The target was a TOD1/MUCI70 glycosyltransferase-like domain-containing protein from Mesangiospermae, possibly a single domain of it: MYNIFRYSVWLDSKLRLQSDPLLILEYFLWRKGNEYAISNHYDRHCVWEEVARNKKLNKFNHTIIDQQFAFYQADGLKKFNASDPSKLLPSYVPEGSFIVRAHTPMSNLFSCLWFNEVNRFTPRDQLSFAYTYLKLRRTNPGKQFHLNMFKVQDLIQMTSKPN

The starting design was a 69-residue minibinder: DEQDKYEAVLVPIRLDGSKAKPFVSDNLRVSEAGADLDIELDDDKYKGVIILFKRKGAKEPNAELRIEH

Backbone model:
């Protein structure tokens, strides 16, 4: 099996609710070779900041957050560095309201691994995203996996494009 | 019922770039959490698809997405 020509599109209820009266719905071009596209957080890009935010909001068990965070750090998770020219991701924190993926072997593997992380520790997918991606890339050297992160604001700016 | 308010219209793009006949997807699932759409395309006939998320009966889509491979 070389390529899976199956796609999944996810729109969070927040995005869909805004689309009824005021959301400017966007043309999204899925370029050849892209396997996964996910919106990033507009403001936070580092897992350290995301951990602090979830603890401040008191939404999840702090002991489990600490266990998750310590495990990821022990397994190589580092602070996001926007100035790193070799960084594999433009952000470590997804927003996740808009996801498009092709069902390729690597895309399916990533989705499965990310789902497992959400079930292993906290259900907060924003805490596990970057760890899962970076581990997948580290454990599958030489294999292509084209994940694209974008800002929802960039979709709004595309409303005036002819295509 | 949120499922009943929305539809996804798919416009396949042929290998030569022309648009095929639009059709309503049978694979749109809508809930209070969000909307999930699964798409399958015949690689021998199509290179992509335009996706129009819209309220049923509306002339204008709420979202337009284009996927090419």

The site centred on a target strand running from I4 to D12, which paired, backbone to backbone, with the binder's third strand. The binder's fifth strand covered a largely hydrophobic patch that included target Y7, F28, W30, F98 and V100, while other binder residues reached the helical target residues S13 and R16.

Every structure here was predicted, and every binding outcome was computed from those structures rather than measured. Each mutant changed one binder residue in the parent sequence, the best design up to that point, and replaced it only by ranking better.

## Mutant 1: I67→F

Binder I67, on the fifth strand, rested against target Y7, W30 and V100. With phenylalanine there, the design ranked far worse. The model could no longer place the binder reliably, perhaps because a rigid ring was too large for a space that accommodated isoleucine.

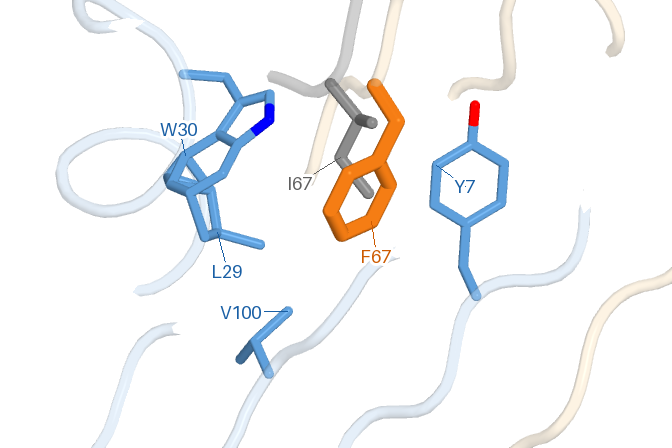
I67→F, with the old side chain in gray, the new one in orange, and target Y7, L29, W30 and V100 in blue. Each close-up shows one of several predicted models, with close polar atoms joined by dashes; some don't hold up in repeat predictions, and the text doesn't count them.

## Mutant 2: E40→R

On the third strand, binder E40 lay against target R6 and formed a salt bridge with it. Reversing the charge was predicted to be harmless. R40 stayed against R6 despite their like charges, and binder D38 traded its hydrogen bond to target S8 for a salt bridge with R6, which may have compensated. Binder I67 also lost contact with target V100.

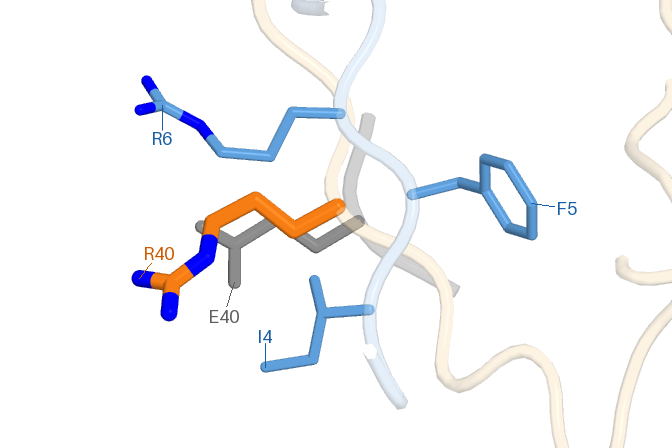
E40→R beside target I4, F5 and R6.

## Mutant 3: A35→V

Binder A35, on the third strand, shared a backbone hydrogen bond with target L11. The valine mutant was far less likely to bind, by the model, and yielded no trustworthy arrangement of the complex. Valine normally suits strands, so the likelier problem was a lack of room for its branched side chain.

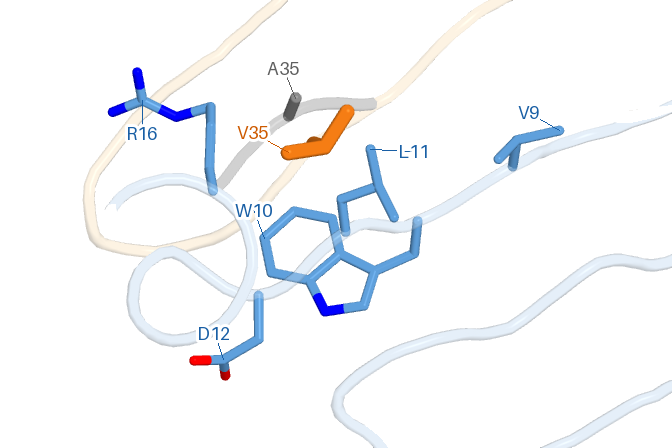
A35→V laid onto the parent's pose, near target W10, L11, D12 and R16.

## Mutant 4: N62→V

Binder N62, on the fifth strand, only grazed target S19 and L25. Valine left the ranking essentially unchanged. It merely brushed target L23, so presumably neither short side chain contributed much.

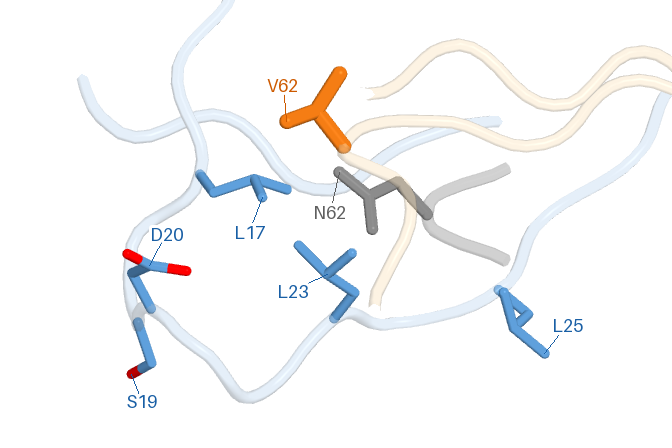
N62→V with target L17, S19, D20, L23 and L25.

## Mutant 5: D36→I

Binder D36, on the third strand, leaned on target W10. The isoleucine mutant performed on a par with the parent sequence in silico. I36 met the same tryptophan, suggesting that hydrophobicity alone was not enough to improve this contact.

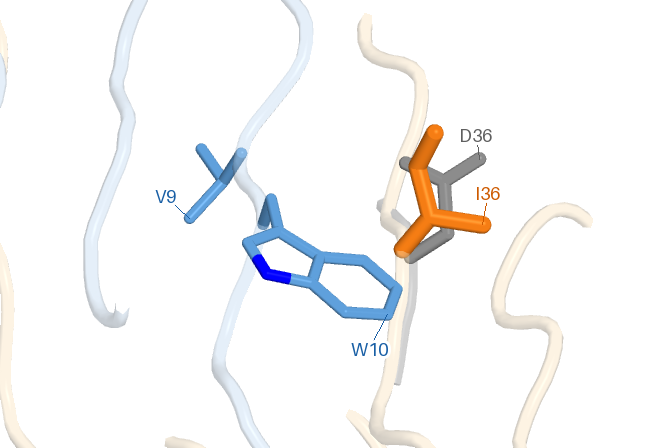
D36→I next to target V9 and W10.

## Mutant 6: D43→A

In the loop after the third strand, binder D43 sat against target F5. Alanine greatly improved the modelled interface, and this mutant became the parent sequence. A43 touched both F5 and N3 of the target and added a backbone hydrogen bond with N3. Removing a charge beside the aromatic ring probably let the loop settle closer and extend the strand pairing.

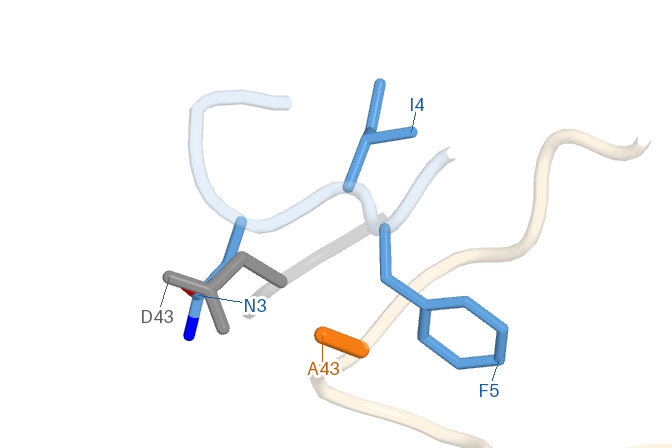
D43→A alongside target N3, I4 and F5.

## Mutant 7: A33→Y

Binder A33, in the loop before the third strand, made a backbone hydrogen bond with target S13. Tyrosine ranked about level with alanine. The bond persisted, as might be expected of an interaction that uses no side-chain atoms.

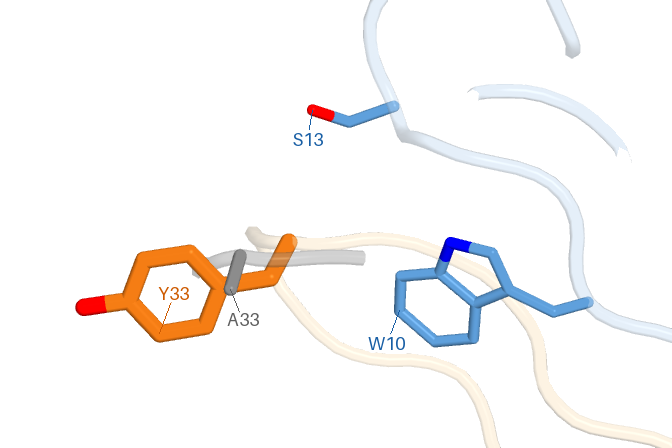
A33→Y near target W10 and S13.

## Mutant 8: A33→H

The same binder alanine, bonded to target S13, was next changed to histidine. The modelled interface neither improved nor deteriorated appreciably. H33 kept the backbone pairing and made a further hydrogen bond to S13. Both results suggested that the main chain mattered more here than the side chain.

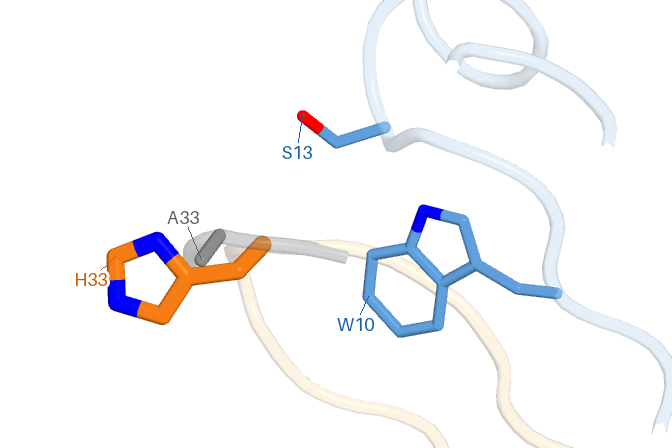
A33→H near target W10 and S13.

## Mutant 9: D44→H

Binder D44, a loop residue, had only glancing contact with target N3. By the model, the histidine mutant was about as likely to bind as the parent sequence. H44 lay against N3 and hydrogen-bonded to it, and binder E64 gained a backbone hydrogen bond with target E26. The contacts did not explain why the ranking stood still.

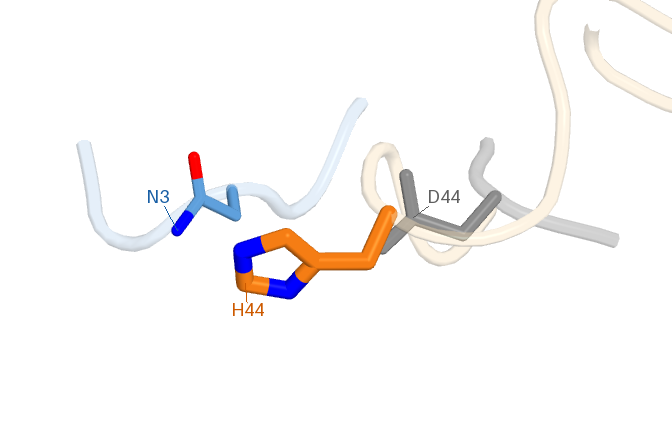
D44→H beside target N3.

## Mutant 10: L37→V

In the middle of the third strand, binder L37 paired through its backbone with target V9. Shortening it to valine was predicted to be harmful. The pairing survived, and binder E68 even gained a backbone hydrogen bond with target W30, so the contacts offered no clear cause. Leucine's extra reach may have supported local packing.

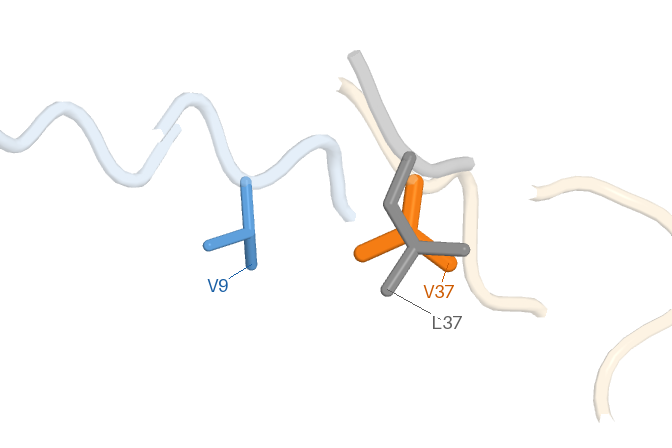
L37→V next to target V9.

## Mutant 11: Y6→V

Binder Y6, on the first strand, lay against target R16. Substituting valine made little difference to the ranking. V6 touched target L17 instead, and this hydrophobic contact may have offset the one lost.

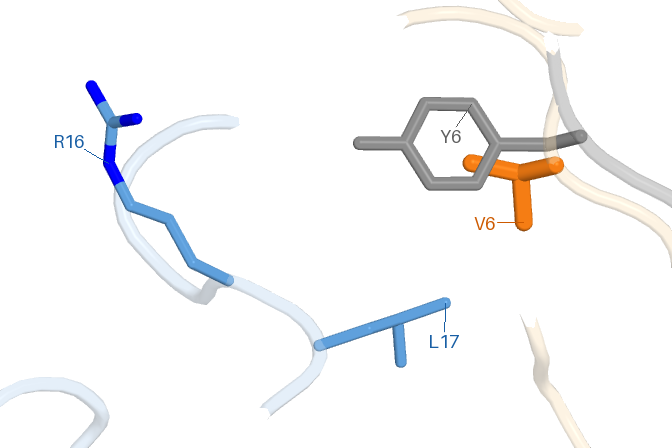
Y6→V with target R16 and L17.

## Mutant 12: I67→F

This mutation was now applied to the parent sequence carrying A43, in which binder I67 contacted target Y7. The mutant underperformed severely in silico. Once again no reliable complex emerged, which supported the inference that the ring fitted poorly in either background.

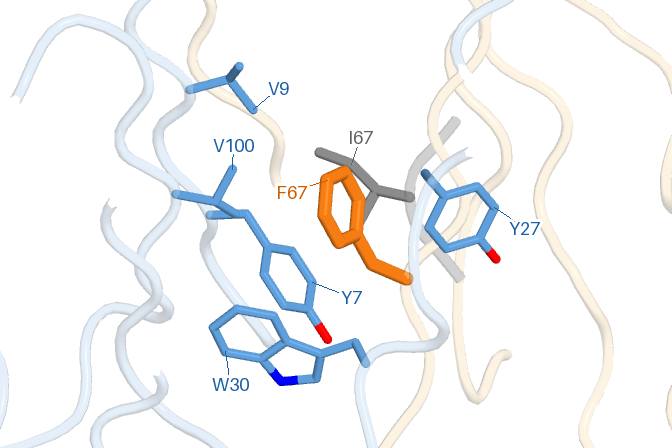
I67→F among target Y7, V9, Y27, W30 and V100.

## Mutant 13: E2→W

Binder E2, in the N-terminal loop, made marginal contact with target R16. With tryptophan, the modelled interface deteriorated. W2 nevertheless rested on R16, and binder A33 gained contact with target W10. These additions did not account for the decline, although losing a negative charge near the arginine might have contributed.

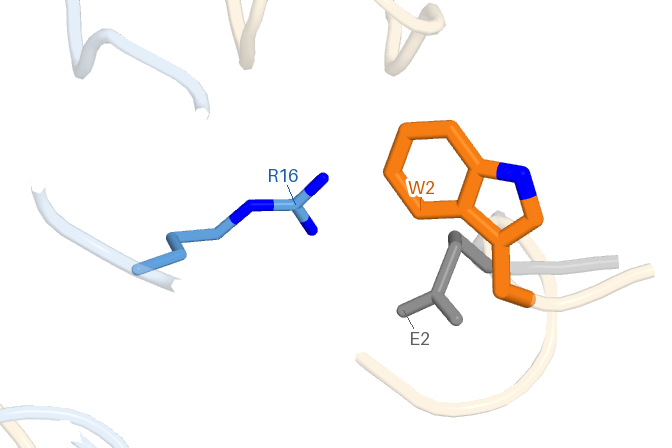
E2→W near target R16, with the old binder laid onto the new pose.

## Mutant 14: R55→A

Binder R55, on the fourth strand, had no consistent contact with the target. Trimming it to alanine was predicted to be harmless. A55 had none either, so the position probably lay outside the interface.

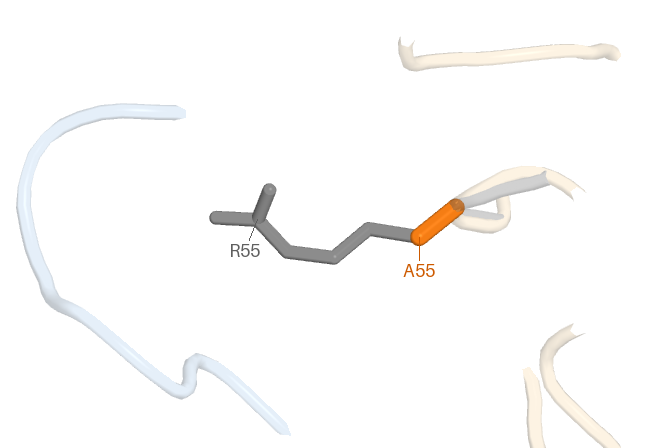
R55→A, with the old binder laid onto the new pose and no target residue close enough to draw.

## Mutant 15: D36→L

Binder D36, still against target W10, was changed to leucine. This mutant outperformed the parent sequence in silico and took its place. L36 kept the contact with W10, offering a nonpolar surface to the indole ring. Because isoleucine had brought no gain, leucine's shape, branched farther from the backbone, may have fitted better. However, the two were tried in different parent sequences, so shape was not isolated as the cause.

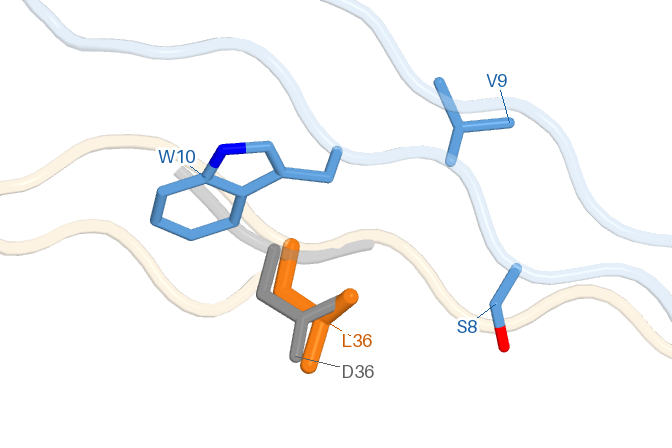
D36→L alongside target S8, V9 and W10.

## Mutant 16: N62→Y

In this parent sequence, binder N62 only skimmed target P21, L22 and L23. The tyrosine mutant ranked better and was kept. Y62 lay against target R16, while binder L65 and R66 gained contacts with target F28 and L29, respectively. Aromatic rings interact favorably with arginine, and tyrosine probably reached a partner that asparagine and valine were too short to engage.

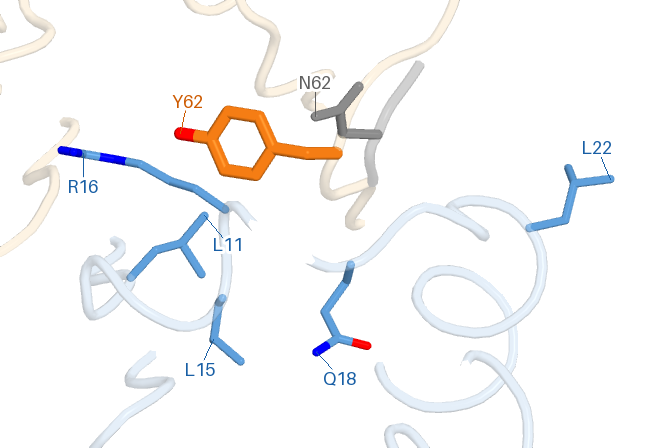
N62→Y among target L11, L15, R16, Q18 and L22.

## The design and its target

The best design overall combined D36→L + D43→A + N62→Y, ranked far better than the start and had a confidently predicted interface. Its sequence was: DEQDKYEAVLVPIRLDGSKAKPFVSDNLRVSEAGALLDIELDADKYKGVIILFKRKGAKEPYAELRIEH

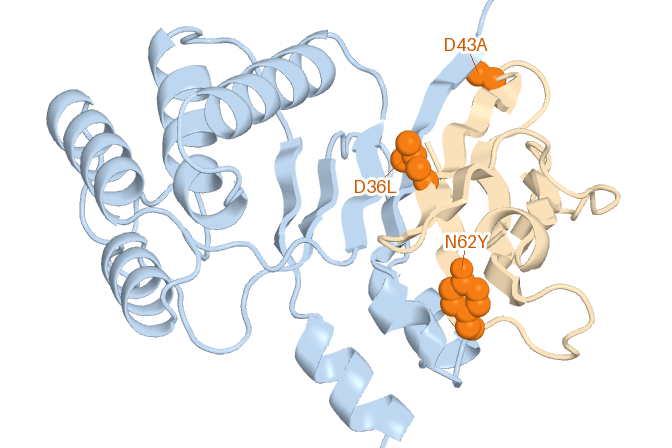
The whole final complex, with the target in pale blue, the binder in pale orange and the side chains that differ from the start as orange spheres.

The predictions favored a binder that paired with the target's strand. Binder A35, L37, I39 and L41 made backbone hydrogen bonds with target L11, V9, Y7 and F5, and A43 extended the pairing to target N3. Among the side chains tried along this stretch, the model preferred small alanine at binder positions 35 and 43, and leucine at 36 and 37.

On the fifth strand, the favored design placed aliphatic L65 and I67 on the target's hydrophobic patch and aromatic Y62 against target R16. That arginine also formed a salt bridge with binder E2, consistent with a preference for keeping an acidic residue there. Binder positions 6, 33, 40, 44 and 55 tolerated the substitutions tried.

The predictions argued against extra bulk at binder positions 35 and 67 most of all, and also against valine at 37 and tryptophan at 2. Added contacts alone were a poor guide: the model appeared to favor side chains whose size and shape suited the space around the paired strands.